# Mutating a minibinder against a UbiC transcription regulator-associated protein

The target is a UbiC transcription regulator-associated domain-containing protein from Coriobacteriales, possibly just one domain of it. The site spans its N-terminal segment, several strands, nearby loops and a short helical stretch.

Target sequence: MCRYHLPRRGSHCQALPPKAHCQLVGGIESFRETAERNRLSACTRVTDFRHVVADEALSLRTGHPEGAELVTVERVRVLDGQALILDRSYFLASFVPELTAEIAEGSIYDFLEGELGVVVSTSKRTITVERATHHDAEMLDIEGFDYLAVMTSQTFDSKGNMFEHTESRHRPDTFCFHDTAVRSAV

Starting 63-residue minibinder: MIIIDDEEYDIEMIVAFRGNKAVYEGSDLDLEELGATVVAIAENAAQFRSGEYFFLVLLRRRR

This is the structural model for those sequences.
């Protein structure tokens, strides 16, 4: 039975391979806040912006009710000049009235909280590893990686309404995560 | 099964990388024998490193 201990300092990014642009994907903070904490230059490119209606398959994948009107946004996150993160988000359209591709190039959470008064309460996150797709290679500076780290998030307002499903596909060498729920004292 | 910070986990999947290539995918890799150390953990995943290798490990916590 093998036992392992996390480094005491809690900075998980310093333990990754030397080439990594470490991004902590833990807690509730926006992409911009994460980039600032890591001292990274960050920008976002919106590569798809559409209204869709959840069919059965999309409903099962995202947790949105079948028939729900959604706004779907694909974004590429560029850190220090490298395209490292591919996000696909599905928002309930009723939660993001007047959201545009231009607004989505900025902080959608700042838009939700500042303009719409939405209180973001919790986010349920699952991490998996998936083969890189052709689309991943088209959108990202994938540098030959065969697999990506994939984080799936469902986000809820203070009333418990799920309003966002996002799949974030990361280059594994630059993906760093922290989940305080895993570190509970036992 | 492995223990990280006194929590017991089942390993669902390990993907090991050397540079930018996955060189292993499965659940039977002996991380201890490879000298791997844990560098990050979340509810269902951990990151390990050994020399030029790094590992993404999918986990299920035992209760």
């Amino acid at each position: 039975m093998c036992r392992y201990h996390l480094p005491r300092r809690g900075s998980h990014c310093q333990a990754l391979p030397p080439k990594a642009h470490c991004q902590l994907v833990g807690g509730i903070e926006s992409f911009r806040e994460t980039a600032e904490r890591n001292r990274l230059s960050a920008c976002t490119r919106v590569t798809d912006f559409r209204h869709v209606v959840a069919d059965e398959a999309l409903s099962l994948r995202t947790g949105h009710p079948e028939g729900a009107e959604l706004v779907t946004v694909e974004r590429v996150r560029v850190l220090d000049g490298q395209a490292l993160i591919l996000d696909r988000s599905y928002f309930l359209a009723s939660f993001v009235p007047e959201l545009t591709a231009e607004i989505a190039e900025g902080s959608i959470y700042d838009f939700l909280e500042g303009e719409l008064g939405v209180v973001v309460s919790t986010s349920k996150r699952t991490i998996t590893v998936e083969r890189a797709t052709h689309h991943d290679a088209e959108m990202l500076d994938i540098e030959g990686f065969d697999y990506l780290a994939v984080m799936t998030s469902q986000t809820f307002d203070s009333k418990g309404n799920m309003f966002e499903h996002t799949e974030s596909r990361h280059r594994p060498d630059t993906f760093c995560f922290h989940d305080t729920a895993v570190r509970s004292a036992v | 099964m492995i223990i990280i910070d006194d929590e017991e986990y089942d390993i669902e999947m390990i993907v090991a990388f050397r540079g930018n290539k996955a060189v292993y995918e499965g659940s039977d890799l002996d991380l201890e024998e490879l000298g791997a150390t844990v560098v990050a953990i979340a509810e269902n995943a951990a990151q390990f490193r050994s020399g030029e290798y790094f590992f993404l490990v999918l986990l299920r916590r035992r209760r």

All structures and binding effects described here are predicted rather than measured. Each variant is made from the best design so far, called the parent, and compared with it. Mutated residues always belong to the binder.

## Variant 1: A40G/A42Q

Q: On binder strand 4, Ala40 grazes target Leu6 and Phe177, while Ala42 rests against Phe177. What does A40G/A42Q do?

A: It scores above the starting design and becomes the parent. Gly40 remains peripheral, but Gln42 reaches target Val25 and Ile127 as well as Phe177, and binder Glu43 gains a salt bridge to target Arg125. The longer glutamine may fill space that alanine leaves empty, though neither mutation is tested alone.

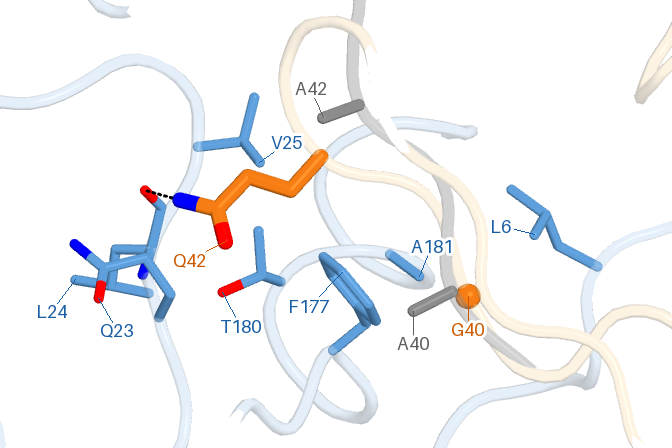
A42Q and A40G, with old side chains gray and new ones orange, near target Leu6, Val25 and Phe177 in blue. In every panel, a dashed line is a polar contact in that particular model; the discussion ignores those that don't recur across predictions.

## Variant 2: F17N/E32R

Q: Binder Phe17, on strand 2, lies against target Phe145, Tyr147 and Pro172. Loop residue Glu32 touches target Cys2 and forms a backbone hydrogen bond with Tyr4. How does F17N/E32R fare?

A: It scores far below the parent, with no reliable binding pose. Asparagine probably cannot replace a ring in this nonpolar patch, and the charge reversal may also matter.

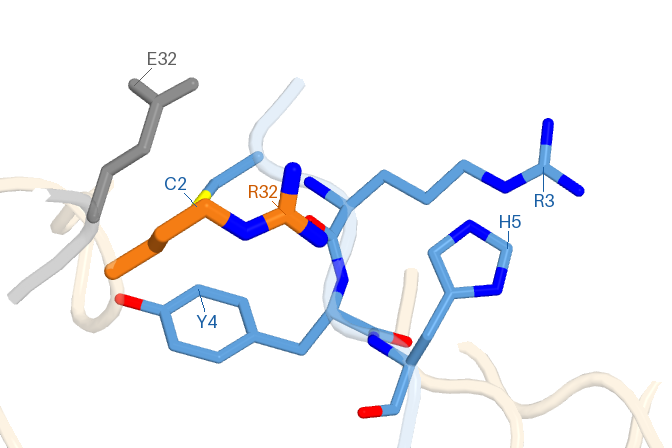
E32R beside target Cys2, Arg3 and Tyr4.

## Variant 3: A22F/A36G

Q: On binder strand 3, Ala22 touches target Tyr147 and makes a backbone hydrogen bond to Asp146. Loop residue Ala36 brushes target Tyr4. What follows from A22F/A36G?

A: The variant scores far below the parent, and its placement is uncertain. Phenylalanine may crowd target Tyr147, while glycine may loosen the binder's loop.

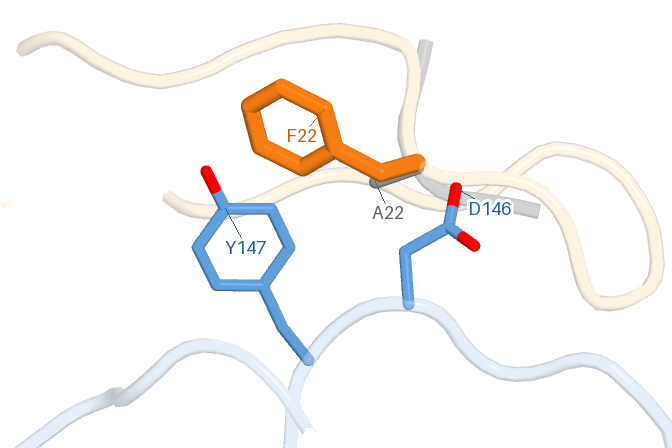
A22F beside target Asp146 and Tyr147.

## Variant 4: V15G/A36S

Q: Binder Val15, on strand 2, meets target Val129, and Ala36 lightly touches target Tyr4. What happens with V15G/A36S?

A: This pair scores far below the parent and yields no dependable complex. Glycine removes a nonpolar side chain and generally suits strands poorly, so V15G is a plausible cause.

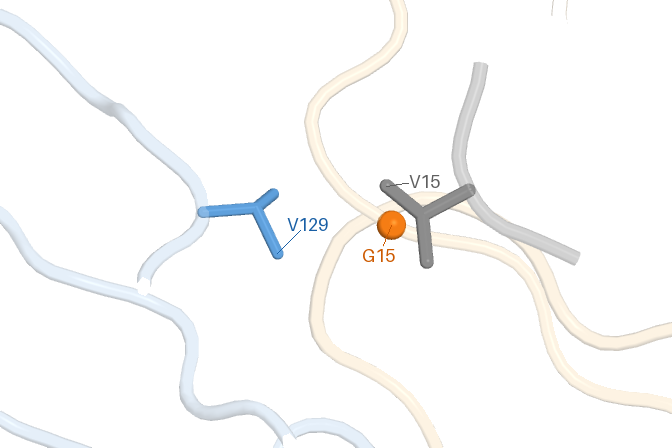
V15G near target Val129, overlaid on the parent's pose.

## Variant 5: A22D/E25Q

Q: Binder Ala22 and Glu25, both on strand 3, contact target Tyr147, with Glu25 also hydrogen bonding to it. How does A22D/E25Q compare?

A: It scores far below the parent, leaving the new contacts unresolved. Glutamine can still hydrogen bond, so repulsion between binder Asp22 and target Asp146 seems the likelier problem.

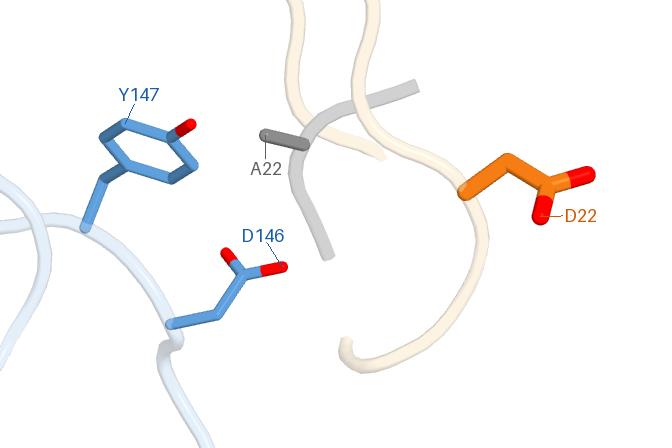
A22D near target Asp146 and Tyr147, overlaid on the parent's pose.

## Variant 6: E32L/V38L/Q47L

Q: Binder Glu32 contacts target Cys2 and Tyr4. Val38, on strand 4, sits against target Tyr4, His5 and Leu6, and Gln47, on strand 5, meets target Phe177. What if all three become leucine?

A: The result scores far below the parent and cannot be placed reliably. Leucine adds nonpolar surface, but its shape may not fit these positions.

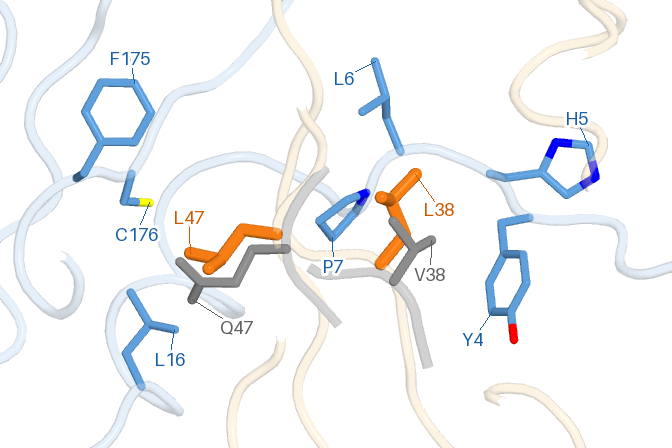
V38L and Q47L with target Tyr4, His5, Leu6, Leu16 and Phe175.

## Variant 7: D5E/I41P/Q47I

Q: Binder loop residue Asp5 hydrogen bonds to the backbone of target Tyr4 and Leu6. Ile41, on strand 4, touches target Leu6, and Gln47 contacts target Phe177. What does D5E/I41P/Q47I do?

A: It scores far below the parent, without a clear pose. Proline lacks a backbone amide hydrogen and may disrupt strand 4, though the other mutations could contribute.

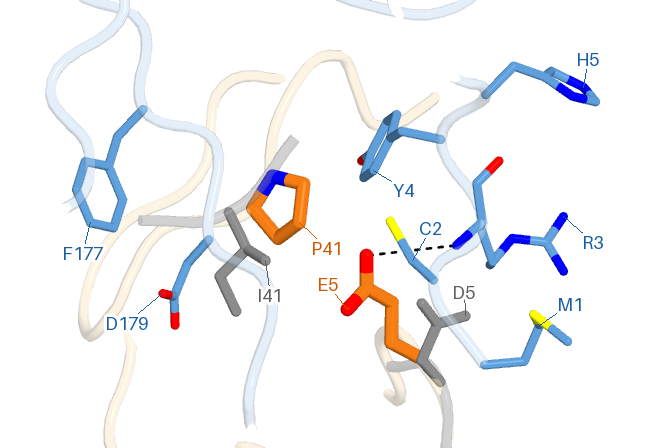
D5E and I41P with target Arg3, Tyr4, His5 and Phe177.

## Variant 8: M1Y/M13K/F54Y

Q: The binder's Met1 touches the target's Met1, while Met13, on binder strand 2, has no steady partner. Phe54, on strand 6, meets target Phe145, Pro172 and Asp173. Where does M1Y/M13K/F54Y land?

A: It scores far below the parent. No trustworthy pose emerges, so contacts cannot show whether the terminal ring, the new charge or the added hydroxyl is responsible.

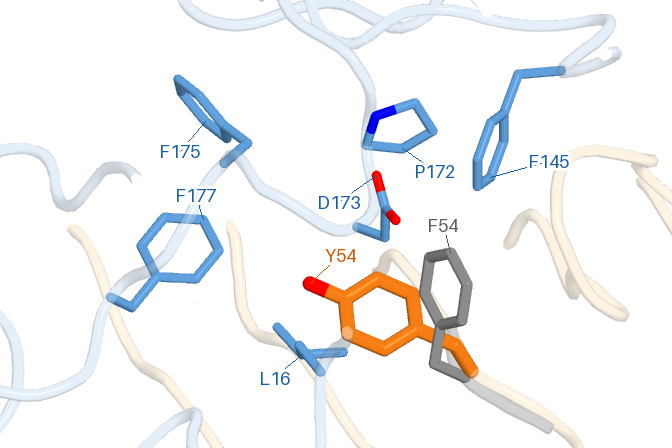
F54Y near target Phe145, Pro172 and Asp173, overlaid on the parent's pose.

## Variant 9: K21Y/Q42N

Q: Binder Lys21, on strand 3, hydrogen bonds to the backbone of target Gly144. Gln42 lies against target Val25, Ile127 and Phe177. What comes of K21Y/Q42N?

A: The variant scores far below the parent, and its docking is uncertain. Asparagine may be too short to span glutamine's patch, and tyrosine may forfeit lysine's hydrogen bond.

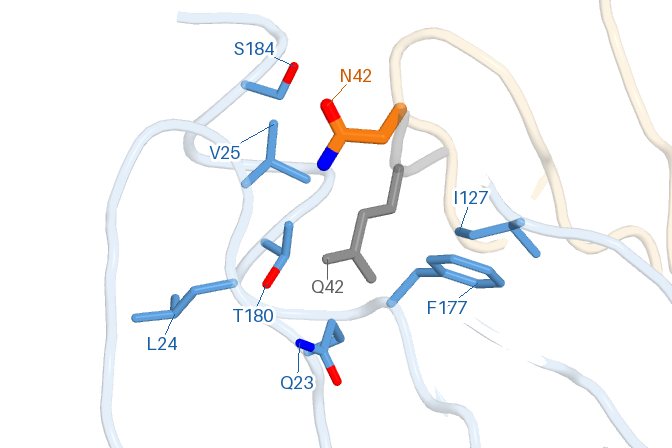
Q42N near target Val25, Ile127 and Phe177, overlaid on the parent's pose.

## Variant 10: I3Q/L58H

Q: On binder strand 1, Ile3 touches target Met1 and Arg3 and pairs its backbone with Cys2 and Tyr4. Leu58, on strand 6, covers target Ile127, Thr128 and Val129. How does I3Q/L58H do?

A: It scores far below the parent, with no settled arrangement. More polar side chains may weaken packing at both sites, and losing strand-favoring isoleucine could disturb the backbone pairing.

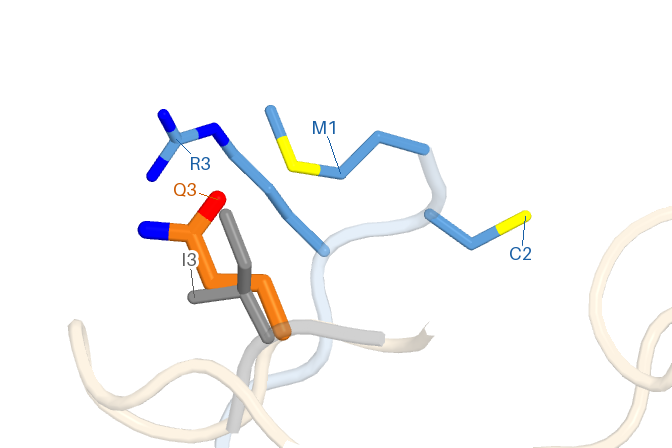
I3Q near target Met1, Cys2 and Arg3, overlaid on the parent's pose.

## Variant 11: Q42S/F54Y

Q: Binder Gln42 touches target Val25, Ile127 and Phe177, while Phe54 meets target Phe145, Pro172 and Asp173. What is the effect of Q42S/F54Y?

A: Together they score far below the parent and give no reliable pose. Serine may lack the necessary reach, as suggested for asparagine, but its effect cannot be separated from tyrosine's.

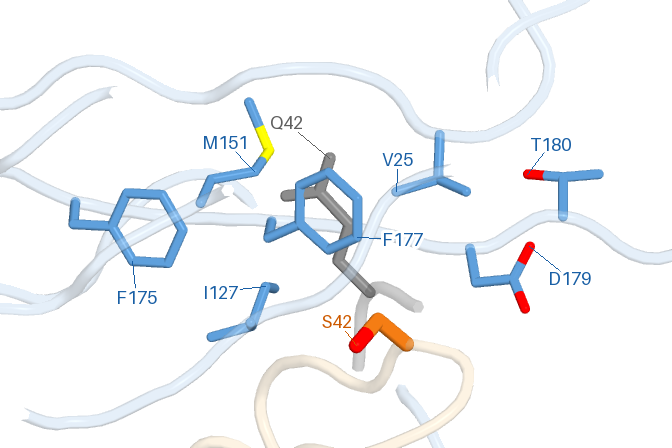
Q42S with target Val25, Ile127 and Phe177.

## Variant 12: K21E/V38R

Q: Binder Lys21 bonds to the backbone of target Gly144, and Val38 nestles against target Tyr4, His5 and Leu6. What about K21E/V38R?

A: This variant scores far below the parent, with its interface undetermined. Glutamate cannot donate a hydrogen bond as lysine does and may repel target Asp146. Arginine may be too large for valine's place.

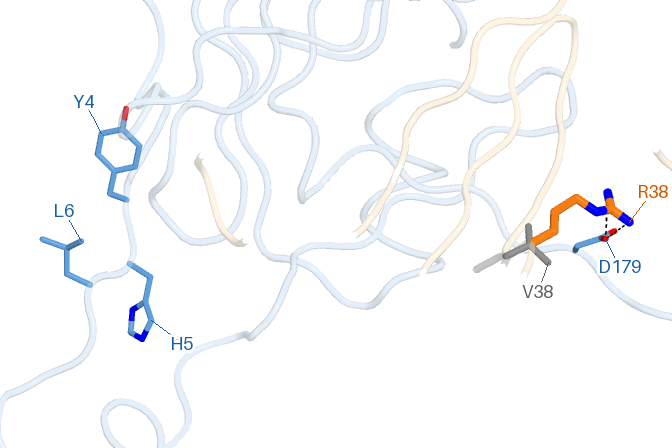
V38R beside target Tyr4, His5 and Leu6.

## Variant 13: I2V/F54L

Q: Binder Ile2, on strand 1, touches target Tyr4, and Phe54 contacts target Phe145, Pro172 and Asp173. How does I2V/F54L compare?

A: It scores about level with the parent and is not carried forward. Val2 still meets target Tyr4, and Leu54 keeps target Pro172 and Asp173 while losing Phe145. Smaller nonpolar side chains apparently preserve enough packing.

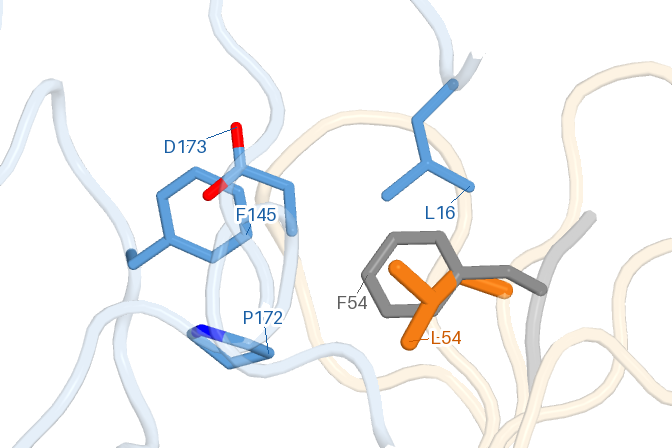
F54L with target Phe145, Pro172 and Asp173.

## Variant 14: F17T/N20I/Q42V

Q: Binder loop residue Asn20 hydrogen bonds to the backbone of target Glu143 and touches Gly144 and Phe145. Phe17 meets target Phe145, Tyr147 and Pro172, and Gln42 meets target Val25, Ile127 and Phe177. What does F17T/N20I/Q42V bring?

A: It scores far below the parent, and no pose is convincing. Losing the ring, the hydrogen-bonding amide or glutamine's length could each be costly.

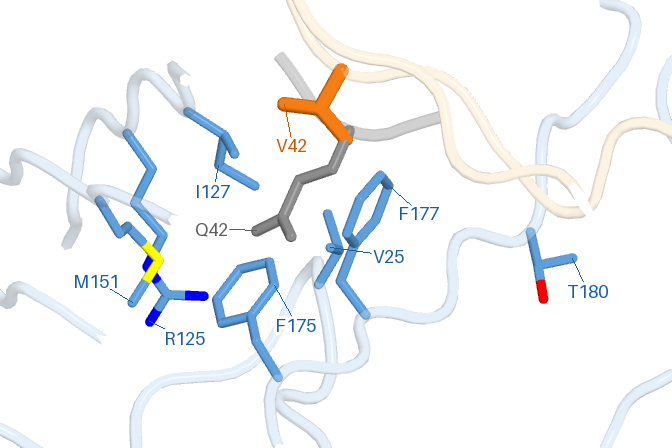
Q42V with target Val25, Ile127 and Phe177.

## Variant 15: N20S/K21Q/L31F

Q: Binder Asn20 and Lys21 bond to the target backbone at Glu143 and Gly144, respectively. Loop residue Leu31 skims target Tyr4. How does N20S/K21Q/L31F fare?

A: It scores below the parent, with uncertain placement. Serine and glutamine remain polar but may be too short to keep those hydrogen bonds. The phenylalanine's role is unclear.

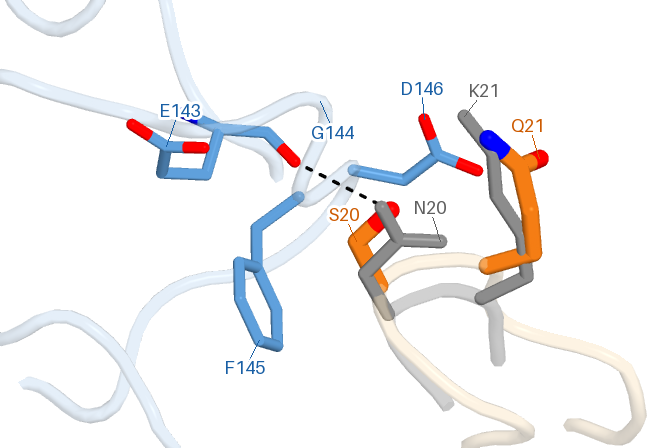
N20S and K21Q beside target Glu143, Gly144, Phe145 and Asp146.

## Variant 16: I3T/Q47I

Q: Binder Ile3 pairs with the target's N-terminal strand, and Gln47 rests on target Phe177. What happens with I3T/Q47I?

A: The pair scores below the parent, without dependable contacts. Threonine keeps isoleucine's branching near the backbone but offers less nonpolar surface, which may weaken packing. Q47I could also contribute.

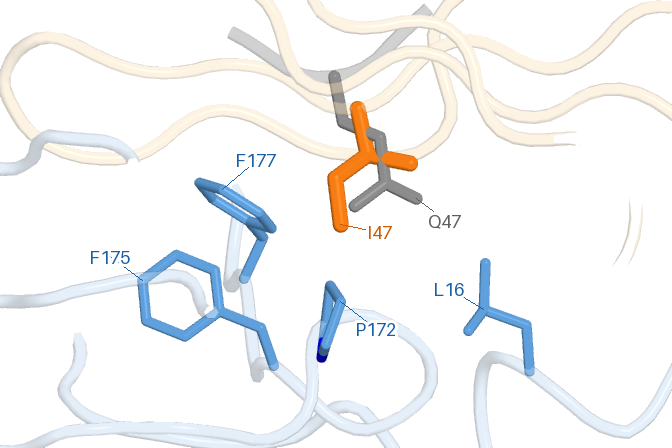
Q47I with target Leu16, Pro172, Phe175 and Phe177.

## Variant 17: M13K/F54Y/L56F

Q: Binder Met13 has no steady target contact. On strand 6, Phe54 touches target Phe145, Pro172 and Asp173, and Leu56 touches target Val129. Where does M13K/F54Y/L56F land?

A: It scores far above the parent and replaces it. Phe56 keeps target Val129 and adds Ala149, Pro172, Phe175 and Phe177. Tyr54 lies against target Leu16 and Pro172, and Lys13 hydrogen bonds to the backbone of target Val129.

The ring at binder position 56 plausibly fills a nonpolar hollow. Variant 8 shares M13K/F54Y yet scores far below the same parent, which points toward L56F. However, it also carries M1Y, so the comparison does not isolate the cause.

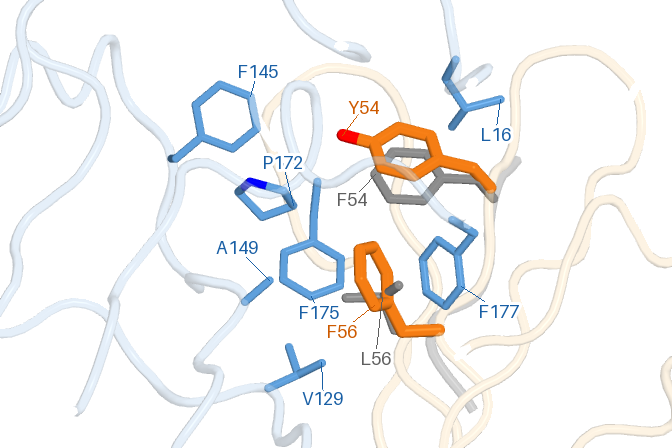
L56F and F54Y among target Leu16, Val129, Ala149, Pro172, Phe175 and Phe177.

## Variant 18: M1Y/V38L

Q: In the new parent, binder Met1 touches target Met1, and Val38 contacts target Tyr4, His5 and Leu6. What does M1Y/V38L do?

A: It scores far below the parent. Tyr1 still touches target Met1, and Leu38 keeps target Tyr4 and Leu6 but loses His5, which gains a hydrogen bond with binder Asp5. These modest shifts do not explain so large a drop.

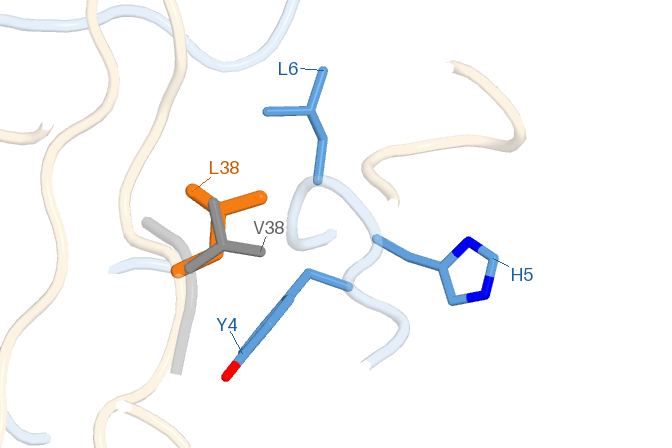
V38L beside target Tyr4, His5 and Leu6.

## What this target wants from a binder

Variant 17 is the best design overall, carrying M13K/A40G/A42Q/F54Y/L56F and scoring far above the start.

Final sequence: MIIIDDEEYDIEKIVAFRGNKAVYEGSDLDLEELGATVVGIQENAAQFRSGEYYFFVLLRRRR

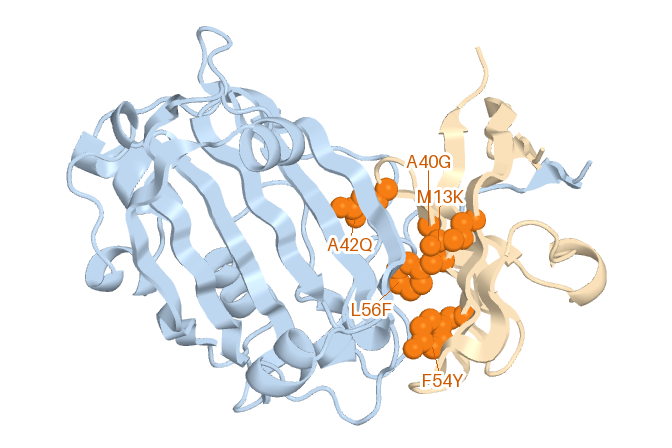
The final complex, with the target pale blue, the binder pale orange and side chains that differ from the start as orange spheres.

Because every variant combines mutations, preferences at single positions are inferences. The predictions favor aromatic binder residues Phe17 and Phe56 against the nonpolar surface around target Val129 and Pro172, supported by binder Val15 and Leu58. Binder position 54 accepts phenylalanine, leucine or tyrosine, depending on the accompanying mutations. Glutamine is favored at binder position 42, where it finally touches target Phe177 and bonds to the backbone of His178.

Along the target's N-terminal segment, the predictions favor backbone pairing through binder Ile3 and Asp5, with compact Val38 alongside. They also favor polar side chains that reach the target backbone, namely binder Lys13, Asn20 and Lys21, and a small Ala22 beside target Tyr147.

In the binder, they argue against polar replacements at 3, 17 and 58, shorter substitutes for Gln42, bulk or charge at 22 and 38, tyrosine at 1, glycine at 15 and proline at 41.